Designing a minibinder for an Escherichia adhesin

The target is an adhesin from Escherichia: MKCFLLKENYSLLMLLLFSLLTHSTIAAAKKLEISINMDNEKLNQSTQNNHVLGTGYVKSDGNSYVIVSSNAEKVPGQQATYIFRGKNNPQNRIAIRLGGEGWHPDKTGLGISSRINMLSKFELYFSNNYRVNPDVYLIHLFAKEVKTD

The starting binder, our first baseline: MKNYTLESDDGEEIAIQPIGGLFSKEKIAKFIEAILKEEPDKKWKIKNPETGEEEELDIEKLKQ

The predicted pose of the binder on its target:
């Protein structure tokens, strides 16, 4: 960790070290990845409710039961629907619902869930009753593997 | 123009979504610094909005 950073000046010695650790192995231990790709053009235009604003992917090492969720404010009474507030003006809001084929609202109301095999796609839907004002929005999502039997 | 995204190696994703032309590298860097401050030990990669390539996050490089 820090010891490795302090020794970056000694890169020639890394091969000679009997080194108890190989940093490449640690980097390869990543098990669950999430990524999203938002369509900025649709967000800059007036967008109708339930339009797909973006696509998300979850990648795992194999068969996994996964929950995708956010810590953002939830829209009361709506499954997997979150409010993200503007960073310049917190009165500005965008409401986004998570979904997609093969994904189901989680029973606890936390988000959406699916059993995935290596890679699965989910979608982000526009869920506003109002126009989105100019601002910067941080769309913060988490993917968590849930251990099953 | 695509948005910047931050990806962690433990299943976290943050899309930084400007609307209405408020997209400046310096403002984006400030938001990213706040995120890093919350979890200083977490490793983040940033996706280049022009190429879609992931790279190690470097705040000073981003401000350029």
């Amino acid at each position: 960790m820090k010891c490795f950073l302090l020794k970056e000046n000694y890169s020639l010695l890394m091969l000679l070290l009997f080194s108890l650790l190989t940093h490449s192995t640690i980097a390869a231990a990543k098990k669950l990845e999430i990524s999203i790709n938002m369509d900025n053009e649709k967000l800059n235009q007036s967008t109708q409710n339930n339009h797909v604003l973006g696509t998300g992917y979850v990648k795992s090492d194999g068969n996994s039961y996964v929950i995708v969720s956010s810590n953002a404010e939830k829209v009361p009474g709506q499954q997997a629907t979150y409010i993200f507030r503007g960073k310049n003006n917190p009165q500005n809001r965008i409401a986004i619902r998570l979904g997609g084929e093969g994904w189901h609202p989680d029973k606890t109301g936390l988000g959406i869930s699916s059993r995935i095999n290596m890679l699965s796609k989910f979608e982000l839907y526009f869920s506003n009753n109002y126009r989105v004002n100019p601002d910067v929005y941080l769309i913060h999502l988490f993917a968590k593997e849930v251990k099953t039997d | 123009m695509k948005n910047y995204t931050l990806e962690s190696d433990d299943g976290e994703e943050i899309a930084i979504q400007p609307i209405g032309g408020l997209f400046s590298k310096e403002k984006i860097a400030k938001f990213i610094e706040a995120i890093l401050k919350e979890e200083p030990d977490k490793k983040w990669k940033i996706k280049n909005p022009e190429t879609g390539e992931e790279e190690e996050l470097d705040i000073e490089k981003l401000k350029q």

All structures and outcomes here come from computational prediction, and none has been confirmed by experiment.

1. What does E13->P do to the binder? Prediction: it is expected to hurt. Binder E13 lies against target I34, S35 and I36 and pairs its backbone with target L141, whereas the proline design cannot be placed reliably. Proline has no backbone NH, so it probably disrupts that strand pairing.

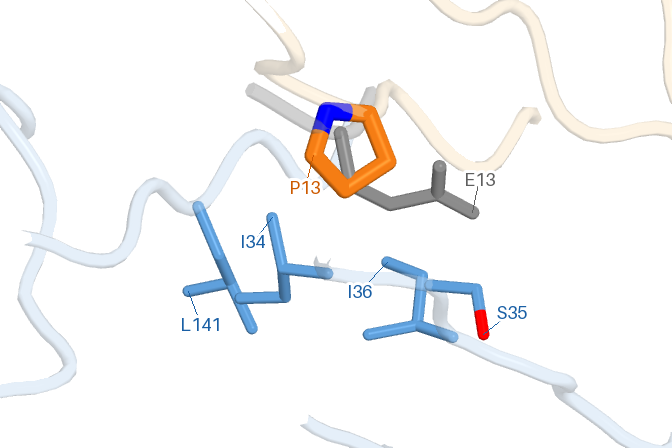
E13->P beside target I34, S35, I36 and L141, with the old side chain gray, the new one orange and the target's residues blue. Dashes in these pictures mark polar contacts in a single prediction; the text goes by what most predictions agree on, which may be fewer bonds.

2. How does N3->T + A15->F + Q17->D fare? Prediction: expect it to hurt badly. In the baseline, binder A15 and Q17 form backbone hydrogen bonds with target I139 and Y137, while binder N3 only grazes the surface. No dependable complex emerges afterward. Phenylalanine may crowd the paired strands, but no replacement can be singled out.

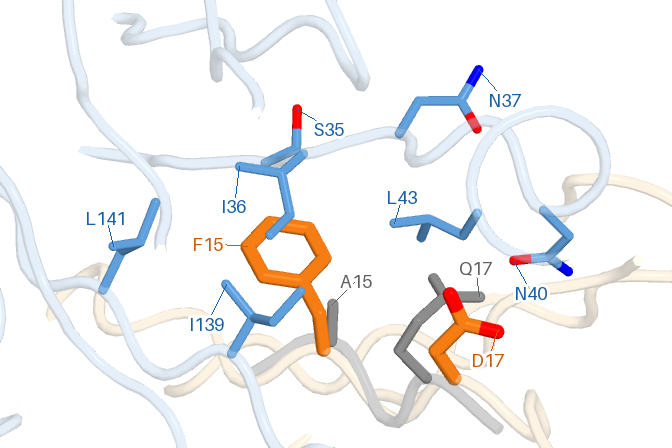
Q17->D and A15->F, overlaid on the baseline's pose, near target I36, N40, L43 and I139.

3. What about L22->K + F31->I + K47->Q? Prediction: this set is expected to help, and it becomes the baseline. Binder position 22 lets go of target P134 and D135, and position 47 loses a faint contact. On the binder's helix, I31 keeps target K87 and V136 and adds L138. Binder F23 and I28 also settle against target V136, so the gain may come from repacking across this region.

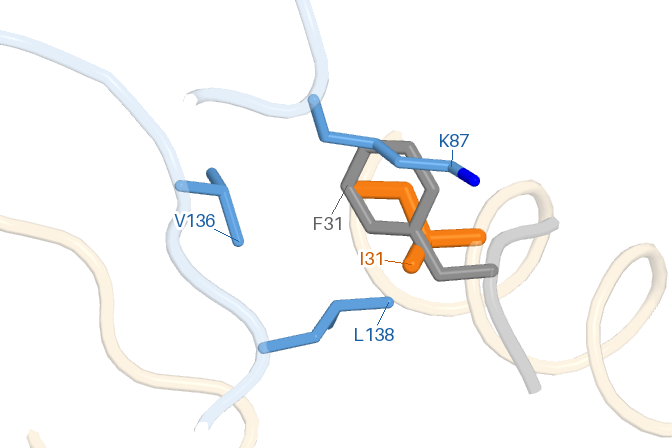
F31->I with target K87, V136 and L138.

4. What follows from M1->S + Q17->N + I31->Y? Prediction: little change is expected, so the baseline stays. The shorter binder N17 keeps its backbone pairing but loses target N40 and L43. Binder Y31 trades target L138 for a hydrogen bond to target N88, binder N3 bonds to target N40, and binder S1 remains peripheral. Gains and losses may cancel.

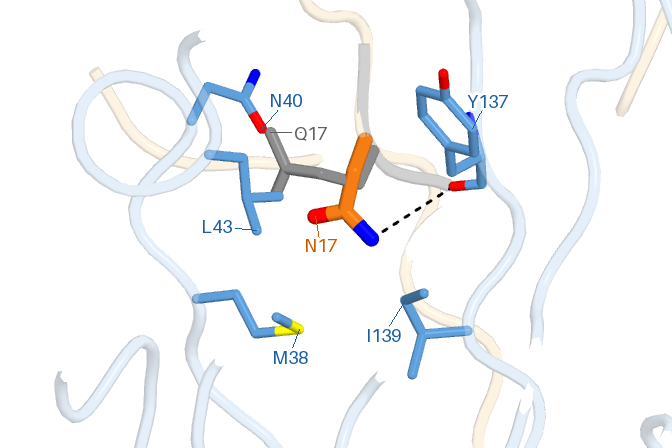
Q17->N among target M38, N40, L43, Y137 and I139.

5. What happens with G11->W? Prediction: it is expected to hurt severely. Binder G11 makes backbone hydrogen bonds with target L32 and A143, and with tryptophan there is no trustworthy pose. Glycine's small size and flexibility probably let this loop meet both partners.

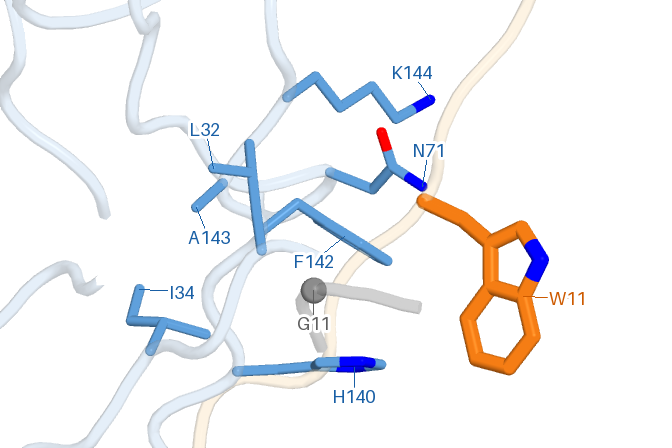
G11->W, overlaid on the baseline's pose, near target L32, I34, F142 and A143.

6. How does I19->E compare? Prediction: this replacement should hurt a great deal. Binder I19 nestles among target L43, V132 and Y137, while the glutamate design finds no convincing placement. The likely cost is burying a charge in a hydrophobic patch.

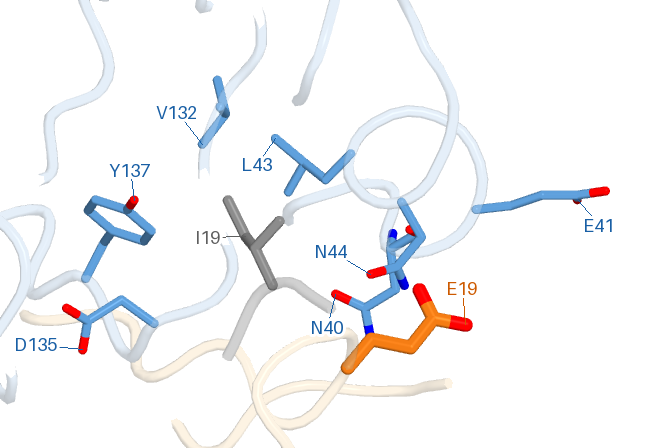
I19->E, overlaid on the baseline's pose, near target L43, V132, D135 and Y137.

7. Where does G11->Y + I14->W + Q17->Y lead? Prediction: it is expected to hurt badly. Beforehand, binder I14 rests on target H140 and binder Q17 bonds to target N40. Afterward the complex is too uncertain to read. Trouble with a large ring at binder position 11 would fit design 5, though the other replacements may contribute.

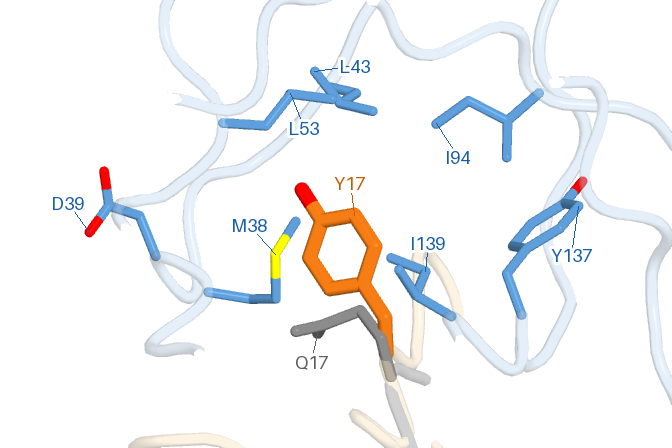
Q17->Y with target M38, L43, I94, Y137 and I139.

8. What is the effect of E13->A? Prediction: it is expected to help, and is carried forward. Binder A13 gives up glutamate's hydrogen bond to the target I36 backbone, yet still touches target I34 and I36 and pairs with target L141. A methyl group plausibly suits these greasy neighbors better than a carboxylate that must shed water.

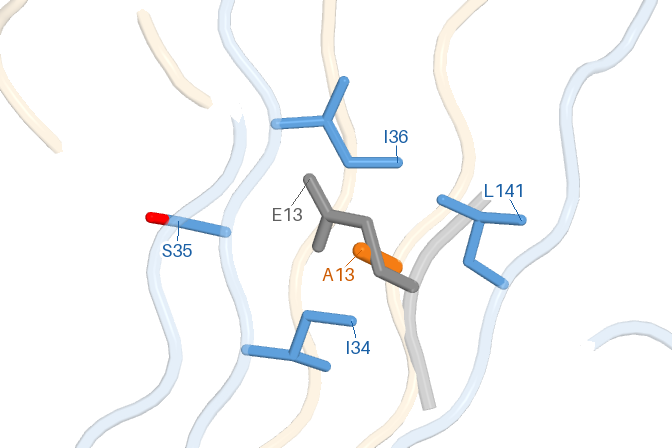
E13->A beside target I34, S35, I36 and L141.

9. What does Q47->K do? Prediction: essentially no difference is expected, and the baseline keeps Q47. Its hydrogen bond to target N37 gives way to a light brush with target S35, suggesting that this bond matters little.

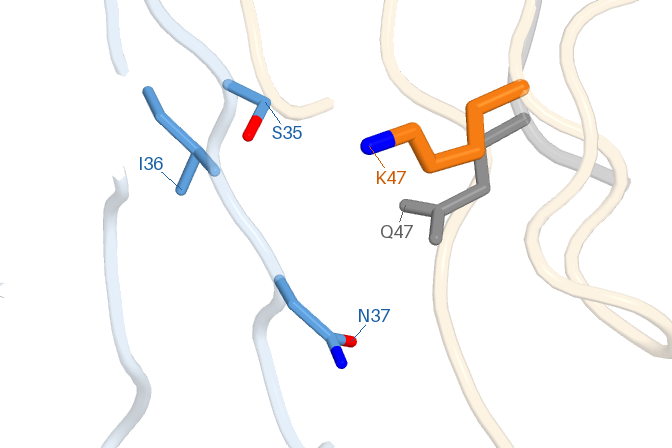
Q47->K near target S35, I36 and N37.

10. How does K2->Q + E7->D + D10->E + A13->R turn out? Prediction: together they are expected to hurt greatly. Binder D7 no longer reaches target S35, and binder positions 2 and 10 are marginal either way. Binder R13 keeps the strand pairing and adds a hydrogen bond to the target I34 backbone. A long, charged residue may be costly here, as design 8 suggests, but its effect is not isolated.

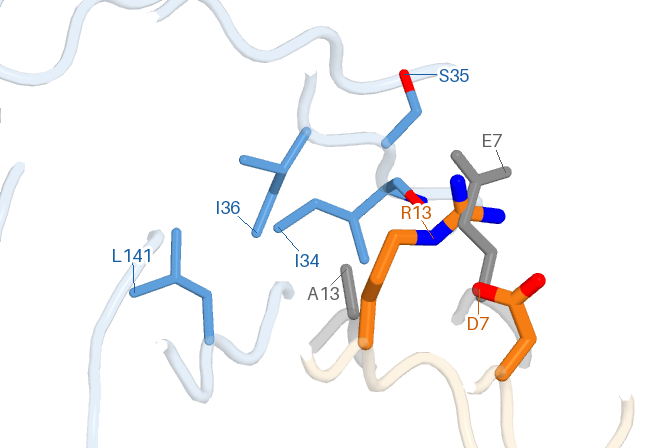
A13->R and E7->D with target I34, S35, I36 and L141.

11. And M1->H + N3->M + G11->R? Prediction: expect this design to hurt. Contacts at binder positions 1 and 3 hardly change. Binder R11 reaches the backbone of target K30 and leans on target L32, but loses glycine's backbone bond to L32, a possible source of the decline.

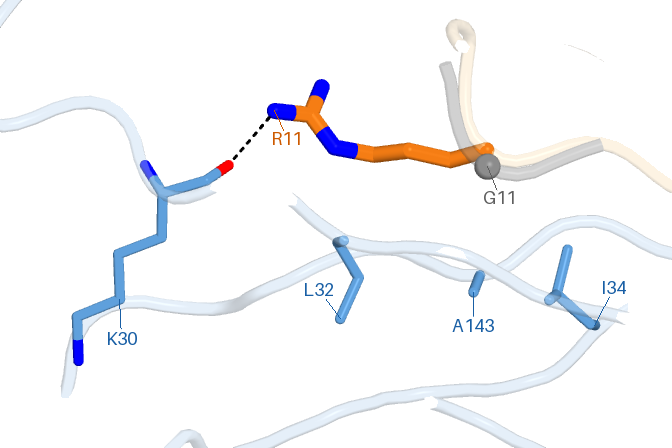
G11->R among target K30, L32, I34 and A143.

12. What comes of E7->R + K22->L + Q47->K? Prediction: the combination is expected to help, and all three enter the baseline. Binder position 7 exchanges contact with target S35 for a salt bridge to target E33. Neither L22 nor K47 of the binder holds a lasting contact. Since Q47->K alone is neutral, the charge pairing is a plausible cause, although L22 could act indirectly.

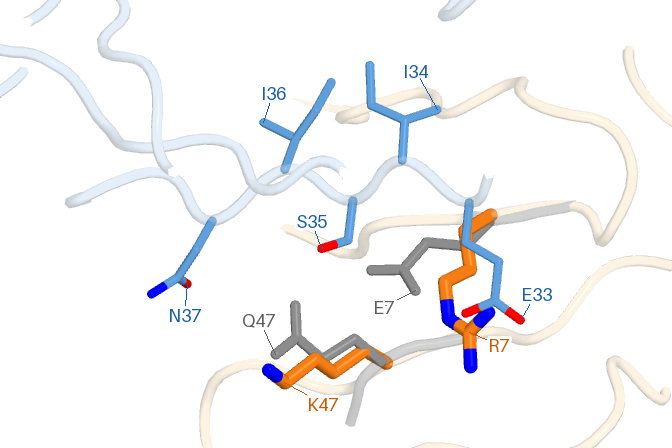
E7->R and Q47->K along target E33 through N37.

13. How about D9->E + A13->E + Q17->N + P18->A? Prediction: this is expected to hurt substantially. Binder E13 returns a charge beside target I34 and I36, reversing design 8, and binder N17 loses target N40 and L43. Binder positions 9 and 18 touch only lightly throughout, but binder I19 slips from target V132. Several costs may add up.

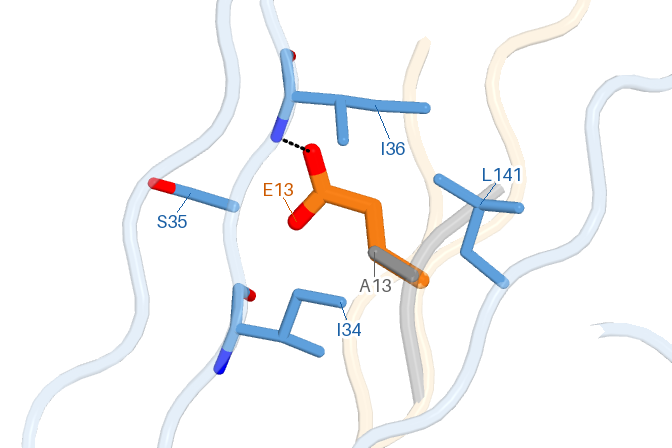
A13->E beside target I34, S35, I36 and L141.

14. What changes with Q17->L? Prediction: the effect should be about neutral, so Q17 stays. Binder L17 loses the hydrogen bond to target N40 but lies against target M38, N40, Y137 and I139, with backbone pairing intact. Hydrophobic contact apparently compensates at this partly polar site.

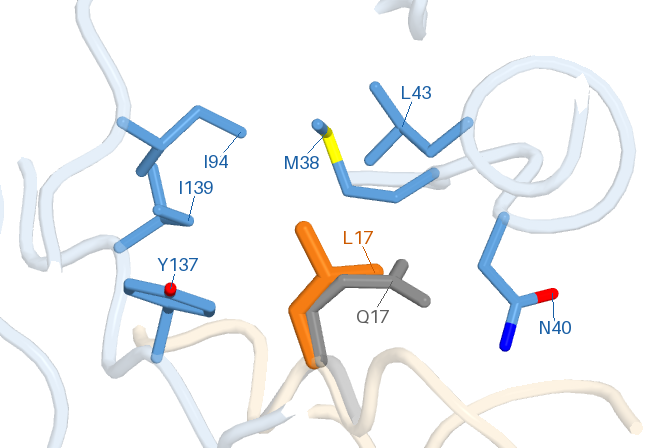
Q17->L among target M38, N40, L43, Y137 and I139.

15. How does G11->L + E12->H + I14->H perform? Prediction: it is expected to hurt. The binder's histidines preserve contact with target H140, and binder H12 still meets target F142. Binder L11 gains side-chain contacts but, like arginine, loses the backbone bond to target L32. Binder I16 and I31 also leave target L138, and either kind of loss could matter.

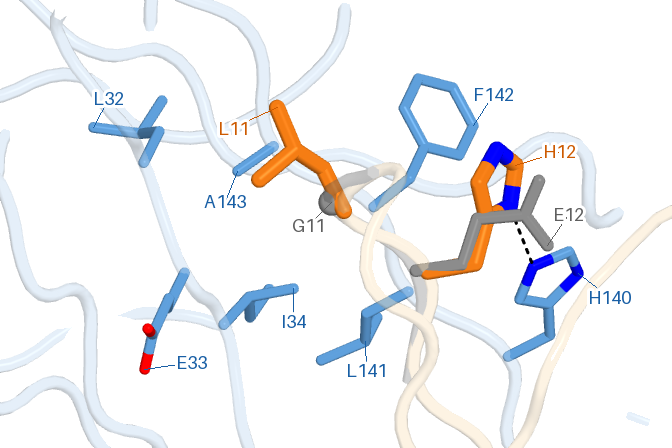
G11->L and E12->H with target L32, E33, H140, F142 and A143.

16. What results from T5->I + I31->F + A34->E + E54->Y? Prediction: these replacements are expected to help, giving a new baseline. Previously unengaged binder positions join in: E34 forms a salt bridge with target K87, and Y54 rests against target S35. Binder F31 gives up target L138, while binder I5 only skims target I36. The wider interface may explain the gain, though no replacement is tested alone.

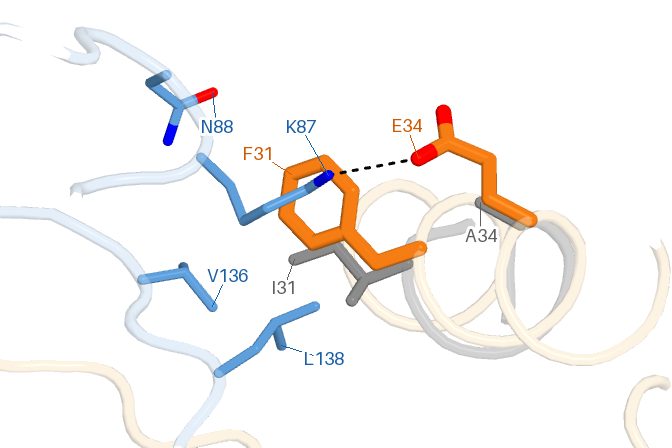
I31->F and A34->E with target K87, N88, V136 and L138.

17. What does N3->Y + D9->I + I19->L bring? Prediction: it is expected to hurt, and is not kept. Binder Y3 gains a hydrogen bond to the target M38 backbone, and binder I9 stays peripheral. Binder L19 retains isoleucine's partners and adds target N44. These contacts do not explain the decline.

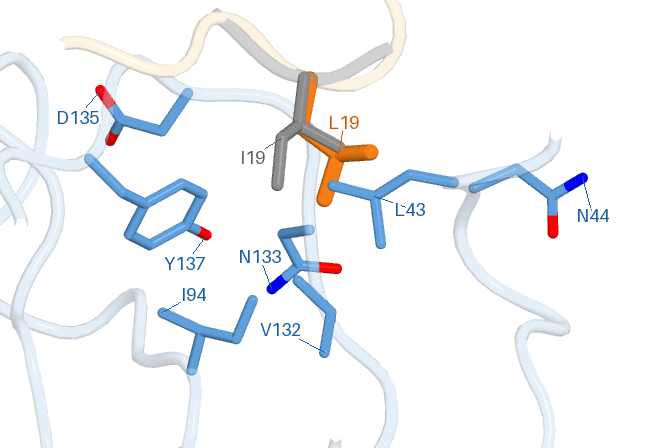
I19->L among target L43, N44, V132, D135 and Y137.

The best overall is design 16, predicted to be far better than the start. Its net changes are T5->I + E7->R + E13->A + A34->E + E54->Y.

Its sequence: MKNYILRSDDGEAIAIQPIGGLFSKEKIAKFIEEILKEEPDKKWKIKNPETGEYEELDIEKLKQ

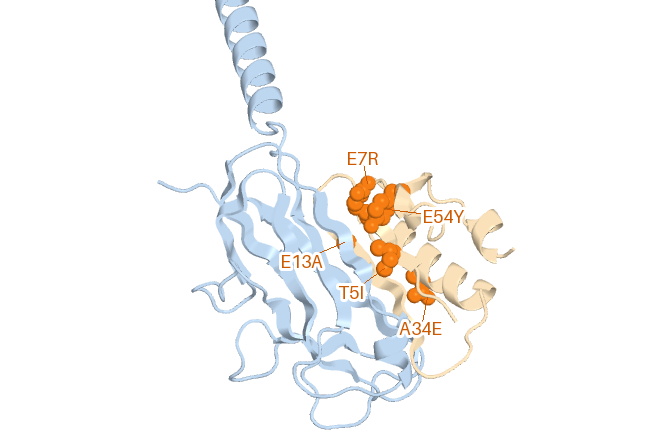
The final complex, with the target pale blue, the binder pale orange and side chains that differ from the start as orange spheres.

What does this target want? The predictions favor a binder whose residues 11 to 19 pair, backbone to backbone, with the target strand from D135 to A143. Along that stretch they prefer glycine at 11, a small alanine at 13, and isoleucine at 19 for the hydrophobic patch of target L43, V132 and Y137. Binder position 17 accepts glutamine or leucine. The best design also keeps E12, I14, A15 and I16, and covers target V136 and L138 with hydrophobic helix residues.

At the edges, the predictions appear to favor complementary charges, with binder R7 facing target E33 and binder E34 facing target K87, although both arrive alongside other replacements. They disfavor bulk at binder position 11, proline or a long charged side chain at 13, and a negative charge at 19.